The starting design is a nanobody (VHH) directed at 3-hexulose-6-phosphate isomerase from Euryarchaeota. It lies across a largely helical surface, using all three CDR loops and part of its framework. The complexes described here are computer models, and every binding outcome is a prediction drawn from them.

Target sequence: MNVKSSVRNIISEISSVMEEIDENTVEEVISEILKANKIFIVGAGRSGLVGKAFAMRLMQIGFKVYVVGETITPSMEEGDLLIAISNSGETKSVCLASQIAMTIKGNLIGITSNKNSRLAKKSTKSIIIDAKHRTDPTRFVQKGFHNEVPSFAPLGTLFEVSTFLFFEGLIGSLMERTNRKEEDLKKMHSVLE

Starting nanobody: QVQLQESGGGLVAAGGSLRLSCAASGNLNIVLLFGWYRQAPGKERELVASIAYLGITDYADSVKGRFTISRDNAKNTVYLAMASLKPEDTAVYYCAALVILGSSRSSSRAEEEAYWGQGTQVTVSS

Predicted structure:
């Protein structure tokens, strides 16, 4: 499989995964980000790298953002938000940080591929990036894929790339909402009635 | 429904100061933008100042350096501190807000609506 074919397969899978995300949940996540006093981001390995990229973008907008495990991080307090990223939703360090957030009555948003995971169950809101679709062996047998060459993305790659793009979508919405101007008022309603 | 309640208007001598406030209440989630507008007799309503959710401000040239807009997101309240007032500042001042509504099964799309206050009179005497 060449690079272009691999990229096309990844893009196709991401499109499918994104269509499954509930827009109401996305709006609630945006609201939690806007209302939060401080935002903490946690993830391990490649999920941690995706989280750091998101944190940098949030900081550029003007949010108070901290990556858990960086050198200087203030204590989380009630009214703060933890955004926790784990493909499995079972990563020990992520689940520990999530438990601490809930113990101090912070808010928790979980980003995971597993709606039944510890992370998803603990979360106030969860975004499910269902990236397991292409690697399920029972799906091939039941769907009769034996005629086609299977194309797999590594489970971790599809989750992290999908999450990265989802976060870029969130950034676009947050930038628009935090930078509203007079013309936005005029478009919505008459000034006088 | 969302309601905007202005206060702080009145009569003041030229060179004086006033502080307007406007509280948003009702079925709202977040106020994305507050604005202060004014309308003098026989003139069209004009923007005085606006402030976005994270504090980015914009001012009309006629009030720059004399007026300061600020907001308290926890109270859904916007303020306009007016200093060095001139007779030309005499107008009805209106609060406006662009809000995300808090209602409705958390609507699948954020419903953004603009609301206007009833206005408060500011009169600057010579």
């Amino acid at each position: 499989m060449n690079v272009k074919s691999s990229v096309r397969n990844i893009i196709s899978e991401i499109s499918s995964v994104m269509e499954e995300i509930d827009e109401n949940t996305v709006e609630e996540v945006i609201s939690e980000i806007l209302k939060a006093n401080k935002i903490f981001i946690v993830g391990a390995g490649r999920s941690g790298l995706v989280g750091k990229a998101f944190a940098m973008r949030l900081m550029q907008i003007g949010f108070k953002v901290y990556v858990v495990g960086e050198t200087i991080t203030p204590s989380m307090e009630e009214g703060d938000l933890l955004i926790a990223i784990s493909n499995s939703g079972e990563t020990k360090s992520v689940c520990l940080a999530s438990q601490i957030a809930m113990t101090i009555k912070g808010n928790l948003i979980g980003i995971t591929s597993n709606k039944n995971s510890r992370l998803a169950k603990k979360s106030t809101k969860s975004i499910i990036i269902d990236a397991k679709h292409r690697t399920d062996p029972t799906r091939f047998v039941q769907k009769g894929f034996h005629n086609e060459v299977p194309s797999f993305a590594p489970l971790g790659t599809l989750f992290e790339v999908s999450t990265f793009l989802f976060f870029e979508g969130l950034i676009g919405s947050l930038m628009e909402r935090t930078n509203r101007k007079e013309e936005d008022l005029k478009k919505m309603h008459s000034v006088l009635e | 429904q969302v309601q905007l309640q202005e206060s702080g208007g009145g009569l003041v001598a030229a060179g004086g100061s006033l502080r307007l406030s406007c509280a948003a209440s009702g079925n709202l989630n977040i106020v994305l933008l507050f604005g202060w507008y004014r309308q003098a007799p026989g003139k069209e309503r004009e923007l005085v100042a606006s402030i976005a959710y994270l504090g980015i401000t914009d001012y009309a040239d006629s009030v720059k350096g004399r007026f300061t807009i600020s907001r308290d997101n926890a109270k859904n309240t916007v303020y306009l501190a007016m200093a060095s007032l001139k007779p030309e500042d005499t107008a009805v001042y209106y609060c406006a807000a662009l809000v995300i509504l808090g209602s409705s099964r958390s609507s699948s799309r954020a419903e953004e609506e603009a609301y206007w206050g009833q206005g408060t009179q500011v009169t600057v005497s010579s």

Residues are numbered sequentially along each chain, not by an antibody scheme. CDR1 and CDR2 meet the target around S31, L34, K35, I61 to F63 and T178, with CDR1 also reaching its R177, R180 and K181. CDR3 and the framework cover the target's stretch from R180 to L192. Every substitution is in the binder and is made on the current lead, initially this starting design.

In CDR3, E113 has no steady contact with the target, while A114 rests against the target's M188. Is E113K/A114L predicted to hold the target more firmly than the current lead does? No, far less firmly. The model finds no reliable placement for the variant. Leucine may be too bulky beside M188, or the charge reversal may be costly, and the pair cannot separate these effects.

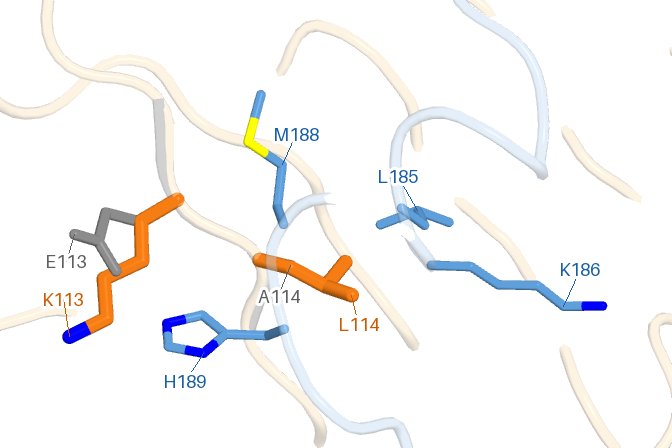
E113K/A114L laid onto the earlier design's pose near target L185, K186, M188 and H189, with old side chains gray, new ones orange and target residues blue. The close-ups each come from a single predicted structure, whose polar contacts are dashed; the text counts only contacts that most of the models share.

R109, also in CDR3, makes no lasting contact, and A114 sits on the target's M188. In predicted binding, is R109Y/A114L an improvement or a regression? A large regression, again without a dependable pose. Both variants share A114L, which suggests limited room at position 114, though it is not tested alone.

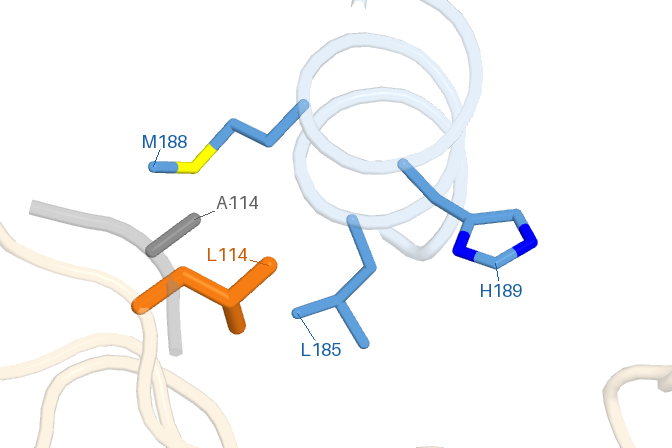
A114L with target L185, M188 and H189.

I30 in CDR1 leans on the target's L34 and K35. Does I30V tend to improve or spoil modeled binding? It seems to do neither, and the lead stands. The shorter valine keeps L34 but lets go of K35, and the binder's N29 loses its hydrogen bond to that lysine. These K35 contacts apparently contribute little.

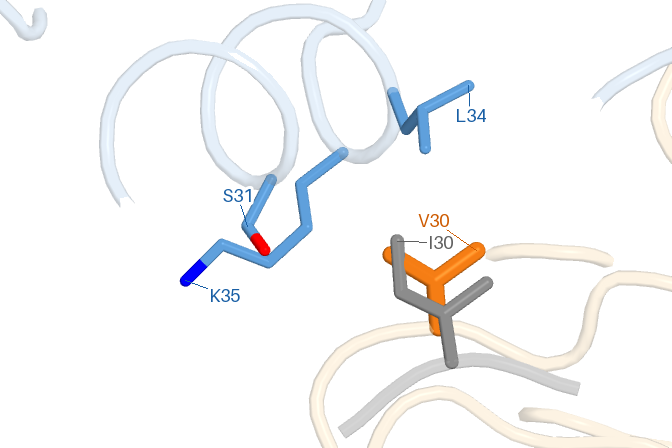
I30V with target S31, L34 and K35.

A52 in CDR2 grazes the target's T178, N179 and R180, while L98 in CDR3 nestles against its R180, L185 and M188. Is A52T/L98V expected to hurt or help binding? It hurts badly, and no convincing pose emerges. Valine may be too short to fill leucine's place, although the added bulk of threonine could also matter.

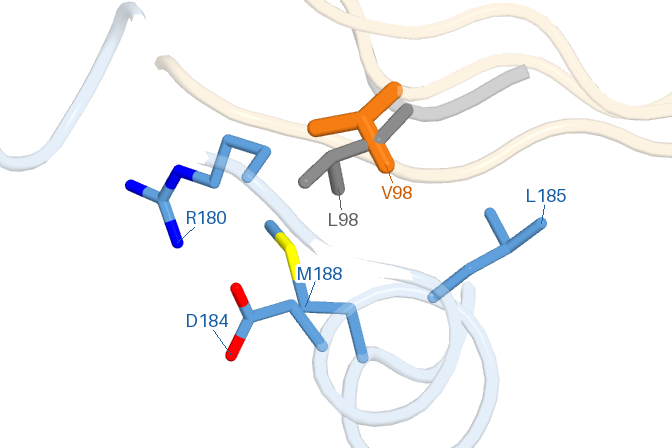
L98V with target R180, D184, L185 and M188.

L98N/R109I replaces that same leucine, along with the arginine that has no steady partner. Is this variant predicted to be a stronger binder? No, a much weaker one, whose position on the target is uncertain. A polar asparagine would plausibly suit the greasy surface of target L185 and M188 poorly, but R109I may share the blame.

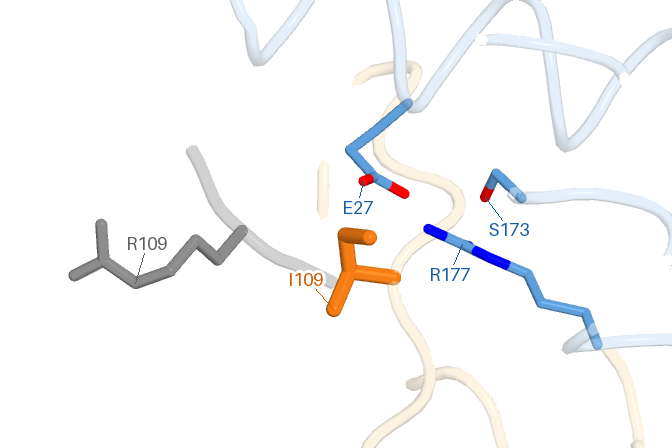
R109I laid onto the earlier design's pose near target E27, S173 and R177.

A110 in CDR3 only brushes the target's E27 and R177. Does A110K leave the target more firmly bound in the model? No, less firmly, and the pose cannot be settled. Lysine might have paired with E27, but its long, positive side chain would also lie near R177, where repulsion or crowding may outweigh that attraction.

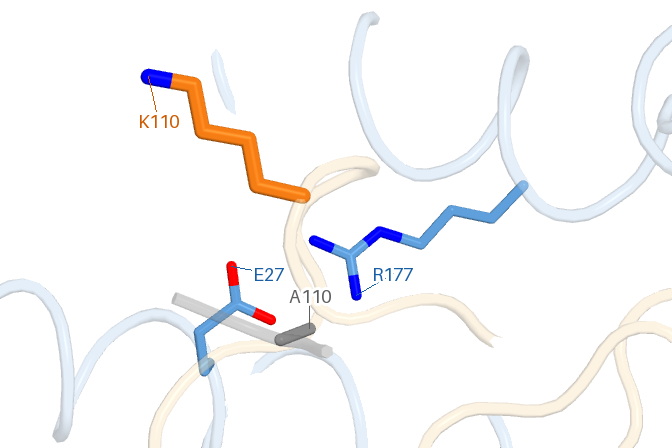
A110K laid onto the earlier design's pose near target E27 and R177.

A110P puts proline in place of the same alanine at the edge of target E27 and R177. Is it a predicted improvement or a regression? An improvement, and it becomes the current lead. P110 settles against E27. Elsewhere, the binder's L98 gains contact with target D184, while its L33 loses target L185. The compact, uncharged ring probably adds contact without repelling R177, and it may stiffen the loop.

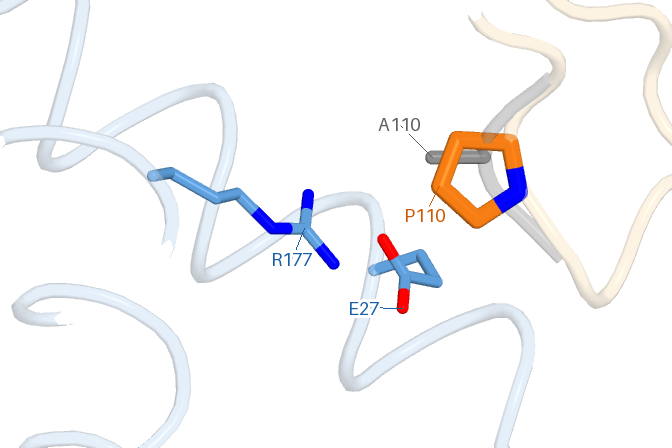
A110P with target E27 and R177.

L54 in CDR2 is tucked against the target's I61, G62, F63 and T178, and L98 now meets its R180, D184 and M188. Does L54K/L98F tend to improve or spoil predicted binding? It spoils it severely, leaving no trustworthy pose. Lysine would bring a charge into a mostly nonpolar patch, and phenylalanine may overfill the space at 98. Either could be responsible.

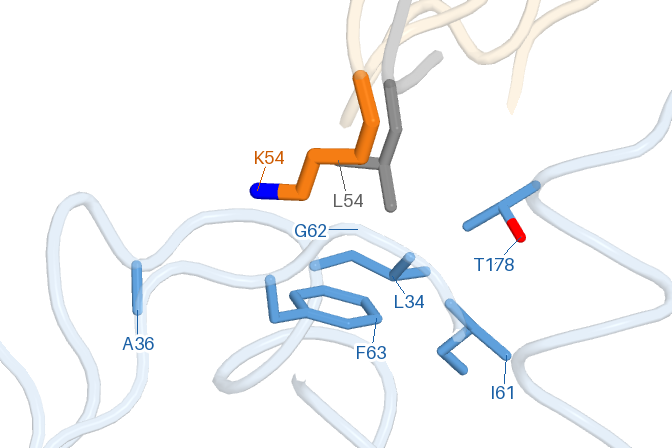
L54K with target L34, A36, I61, G62, F63 and T178.

L98 holds those same contacts, and E113 just reaches the target's M188. Is L98V/E113H expected to hurt or help? It hurts greatly, and the model cannot place the binder with confidence. Smaller, polar and aromatic replacements for L98 have all fared badly, so leucine's size and shape probably matter, although each came with a second substitution.

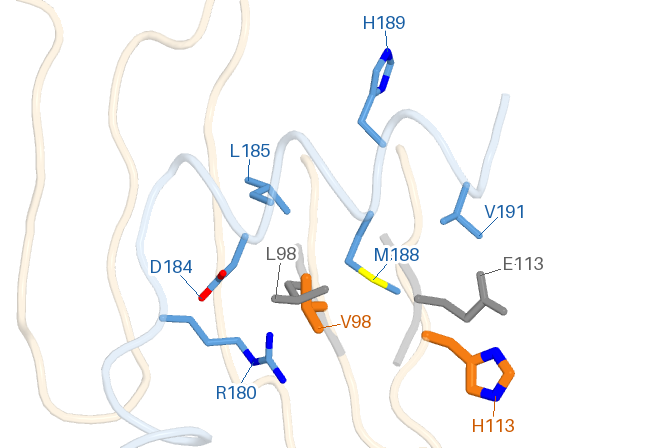
L98V/E113H with target R180, D184, L185, M188, H189 and V191.

Y53 in CDR2 hydrogen-bonds to the backbone of the target's L34 and lies against L34 and T178, whereas Y115 in CDR3 has no steady contact. Is Y53L/Y115W a stronger binder in the model? Yes, stronger, and it takes over as the current lead, with P110 retained. L53 keeps only the nonpolar contact with L34, W115 skims target V191, and the binder's L33 regains target L185. The hydrogen bond appears dispensable, but these modest contacts do not show which substitution brings the gain.

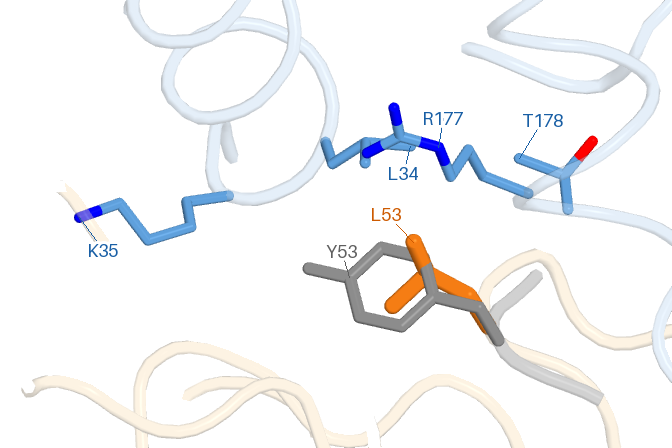
Y53L with target L34, K35, R177 and T178.

L32 in CDR1 lies along the target's R177 and R180, and A114 still rests on its M188. Is L32F/A114I predicted to grip the target more firmly? No, far less firmly, with no credible pose. Every variant that enlarges A114 has fared this way, which fits a tight space beside M188, though the phenylalanine may cause crowding of its own.

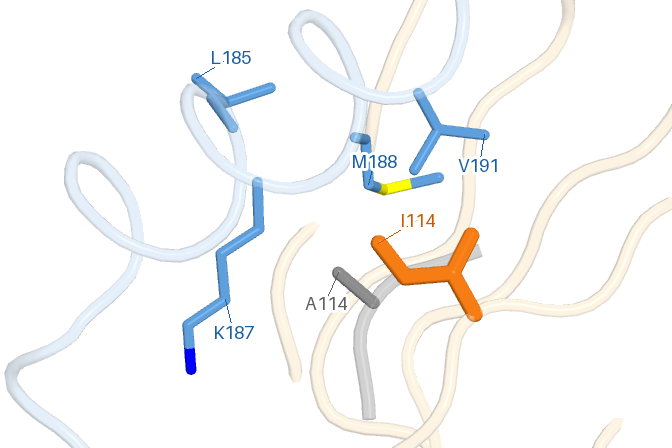
A114I with target L185, K187, M188 and V191.

A52 lightly touches the target's T178 and R180, and I100 in CDR3 lightly touches its R177. In modeled binding, is A52S/I100E an improvement or a regression? A regression. E100 forms a salt bridge with R177, while S52 holds no steady contact. The contacts do not readily explain the decline, and a new salt bridge evidently does not guarantee a gain.

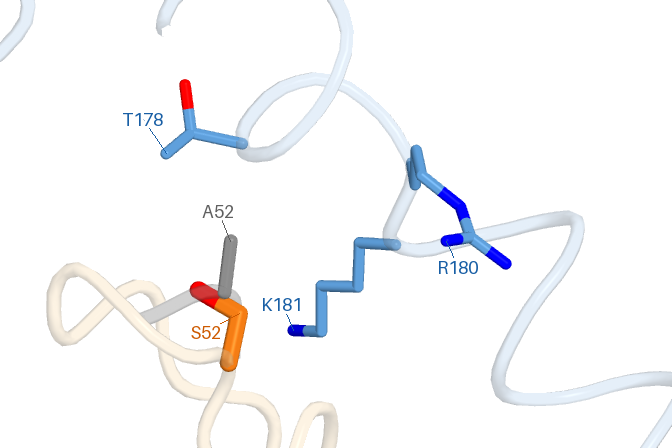
A52S with target T178, R180 and K181.

I30 still leans on the target's L34 and K35, and A52 remains at the edge of its T178 and R180. Does I30V/A52S tend to improve or spoil predicted binding? It seems to do neither, so it is not kept. V30 retains L34, S52 touches much as alanine did, and the binder's N29 again loses its hydrogen bond to K35. The binder's R109 moves against target R177, adding contact but bringing like charges together. Serine thus seems tolerable at 52 in this setting.

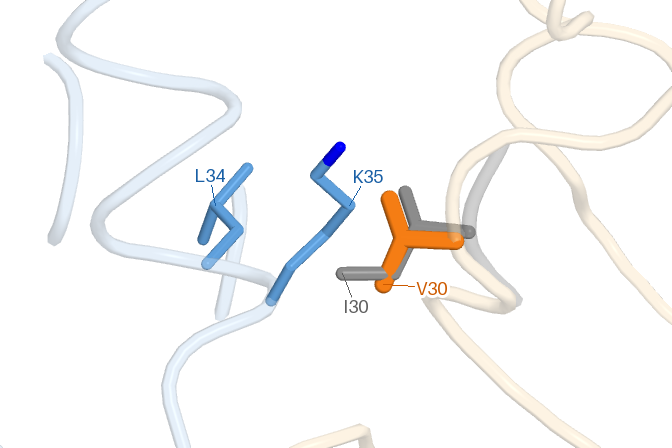
I30V with target L34 and K35.

L53 sits on the target's L34, and P110 in this lead meets its E27 and R177. Is L53I/P110H expected to hurt or help? Neither, and the lead is unchanged. I53 reaches target T178 as well as L34, while H110 keeps only a faint touch on E27. A gain may offset a loss, or both positions may simply accept these side chains.

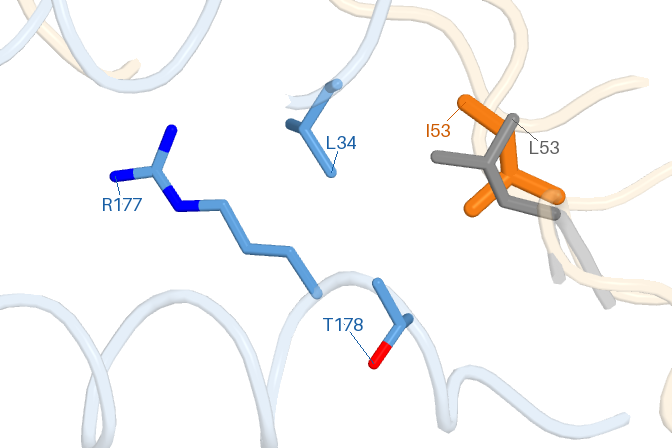
L53I with target L34, R177 and T178.

I30V/I100E alters the isoleucine on the target's L34 and K35 together with the one grazing its R177. Is this variant predicted to be a stronger binder? Yes, stronger, and it becomes the current lead. V30 only skims L34. E100 forms a salt bridge with R177 despite lying near the target's negative E27, and the binder's R109 also draws up against R177. The glutamate may ease the repulsion between those arginines. Since I30V alone was neutral in the starting design, the salt bridge is a plausible contributor, but I100E did worse alongside A52S, so any benefit appears to depend on context.

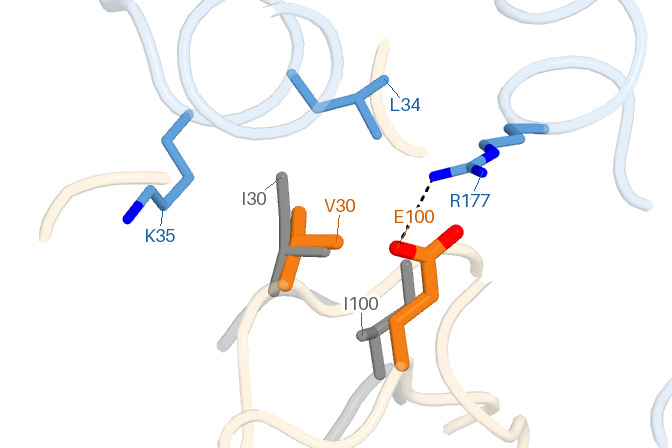
I30V/I100E with target L34, K35 and R177.

In CDR1, L32 now rests on the target's R180, and L33 on its R180, K181 and L185. Does L32Y/L33F leave the target more firmly bound in the model? No, less firmly. The pose shifts, with Y32 moving to R177 and F33 to D184 and L185. The binder's V30 closes on target L34, and its D72 and N73 hydrogen-bond to target N37. However, its Y37 and A96 lose target L185, and its L47 loses target E182. The larger rings probably pry the framework away from that helix.

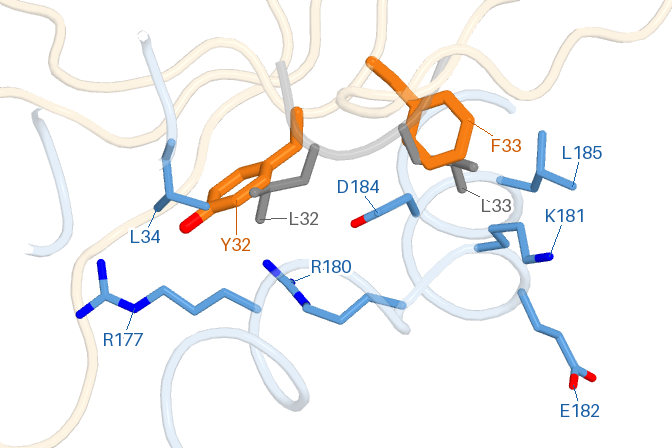
L32Y/L33F with target L34, R177, R180, K181, E182, D184 and L185.

E112 in CDR3 forms a salt bridge with the target's R180. Is E112V a predicted improvement or a regression? A regression. The short, uncharged valine hardly reaches R180. Because this substitution is made alone, the lost charge pairing is the likely cause.

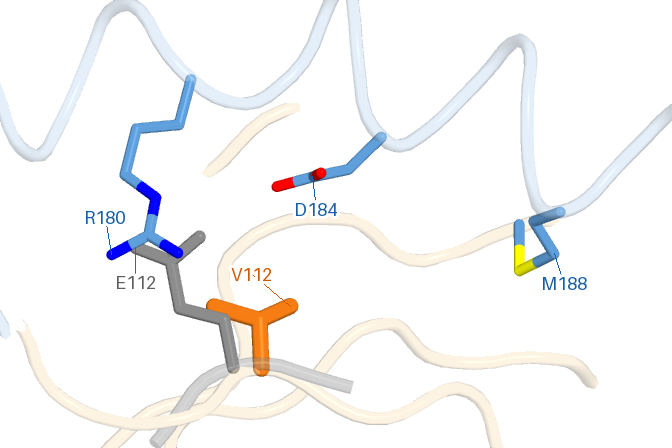
E112V with target R180, D184 and M188.

The best design overall carries I30V/Y53L/I100E/A110P/Y115W. It is predicted to bind far better than the starting design, with moderate confidence in the modeled interface.

Final nanobody: QVQLQESGGGLVAAGGSLRLSCAASGNLNVVLLFGWYRQAPGKERELVASIALLGITDYADSVKGRFTISRDNAKNTVYLAMASLKPEDTAVYYCAALVELGSSRSSSRPEEEAWWGQGTQVTVSS

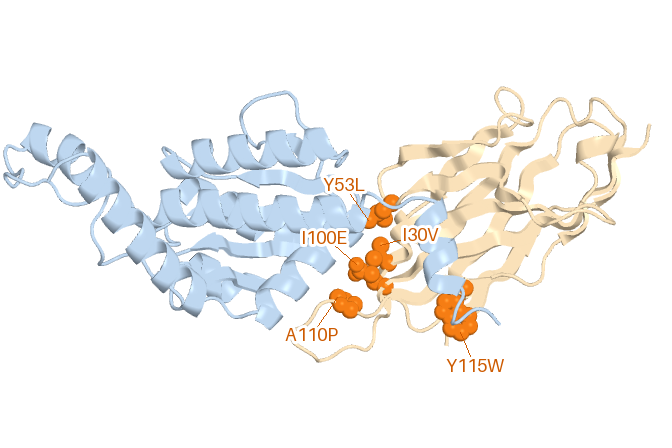
The whole final complex, with the target pale blue, the binder pale orange and side chains that differ from the start as orange spheres.

The predictions favor a binder that meets the target's arginines with acidic side chains and its nonpolar patches with moderately sized aliphatic ones. The binder's E112 pairs with target R180, the best-supported charge contact. Its E100 pairs with target R177, with a benefit that depends on accompanying substitutions, and its R109 ends up paired with target E176.

Leucine is favored at binder positions 32, 33 and 98, around target R180, and at 54, against target I61 to F63 and T178. Alanine is favored at 114 beside target M188, and the binder's Y37, L47 and A96 are best kept seated on target E182 and L185. This evidence comes from paired substitutions. Proline suits position 110 against target E27, with histidine apparently tolerated, while 30 accepts valine or isoleucine and 53 accepts leucine or isoleucine.

The models argue against lysine at 110, valine in place of the acid at 112 and, less directly, larger side chains at 114, aromatic rings at 32 and 33, a positive charge at 54 and replacing the leucine at 98.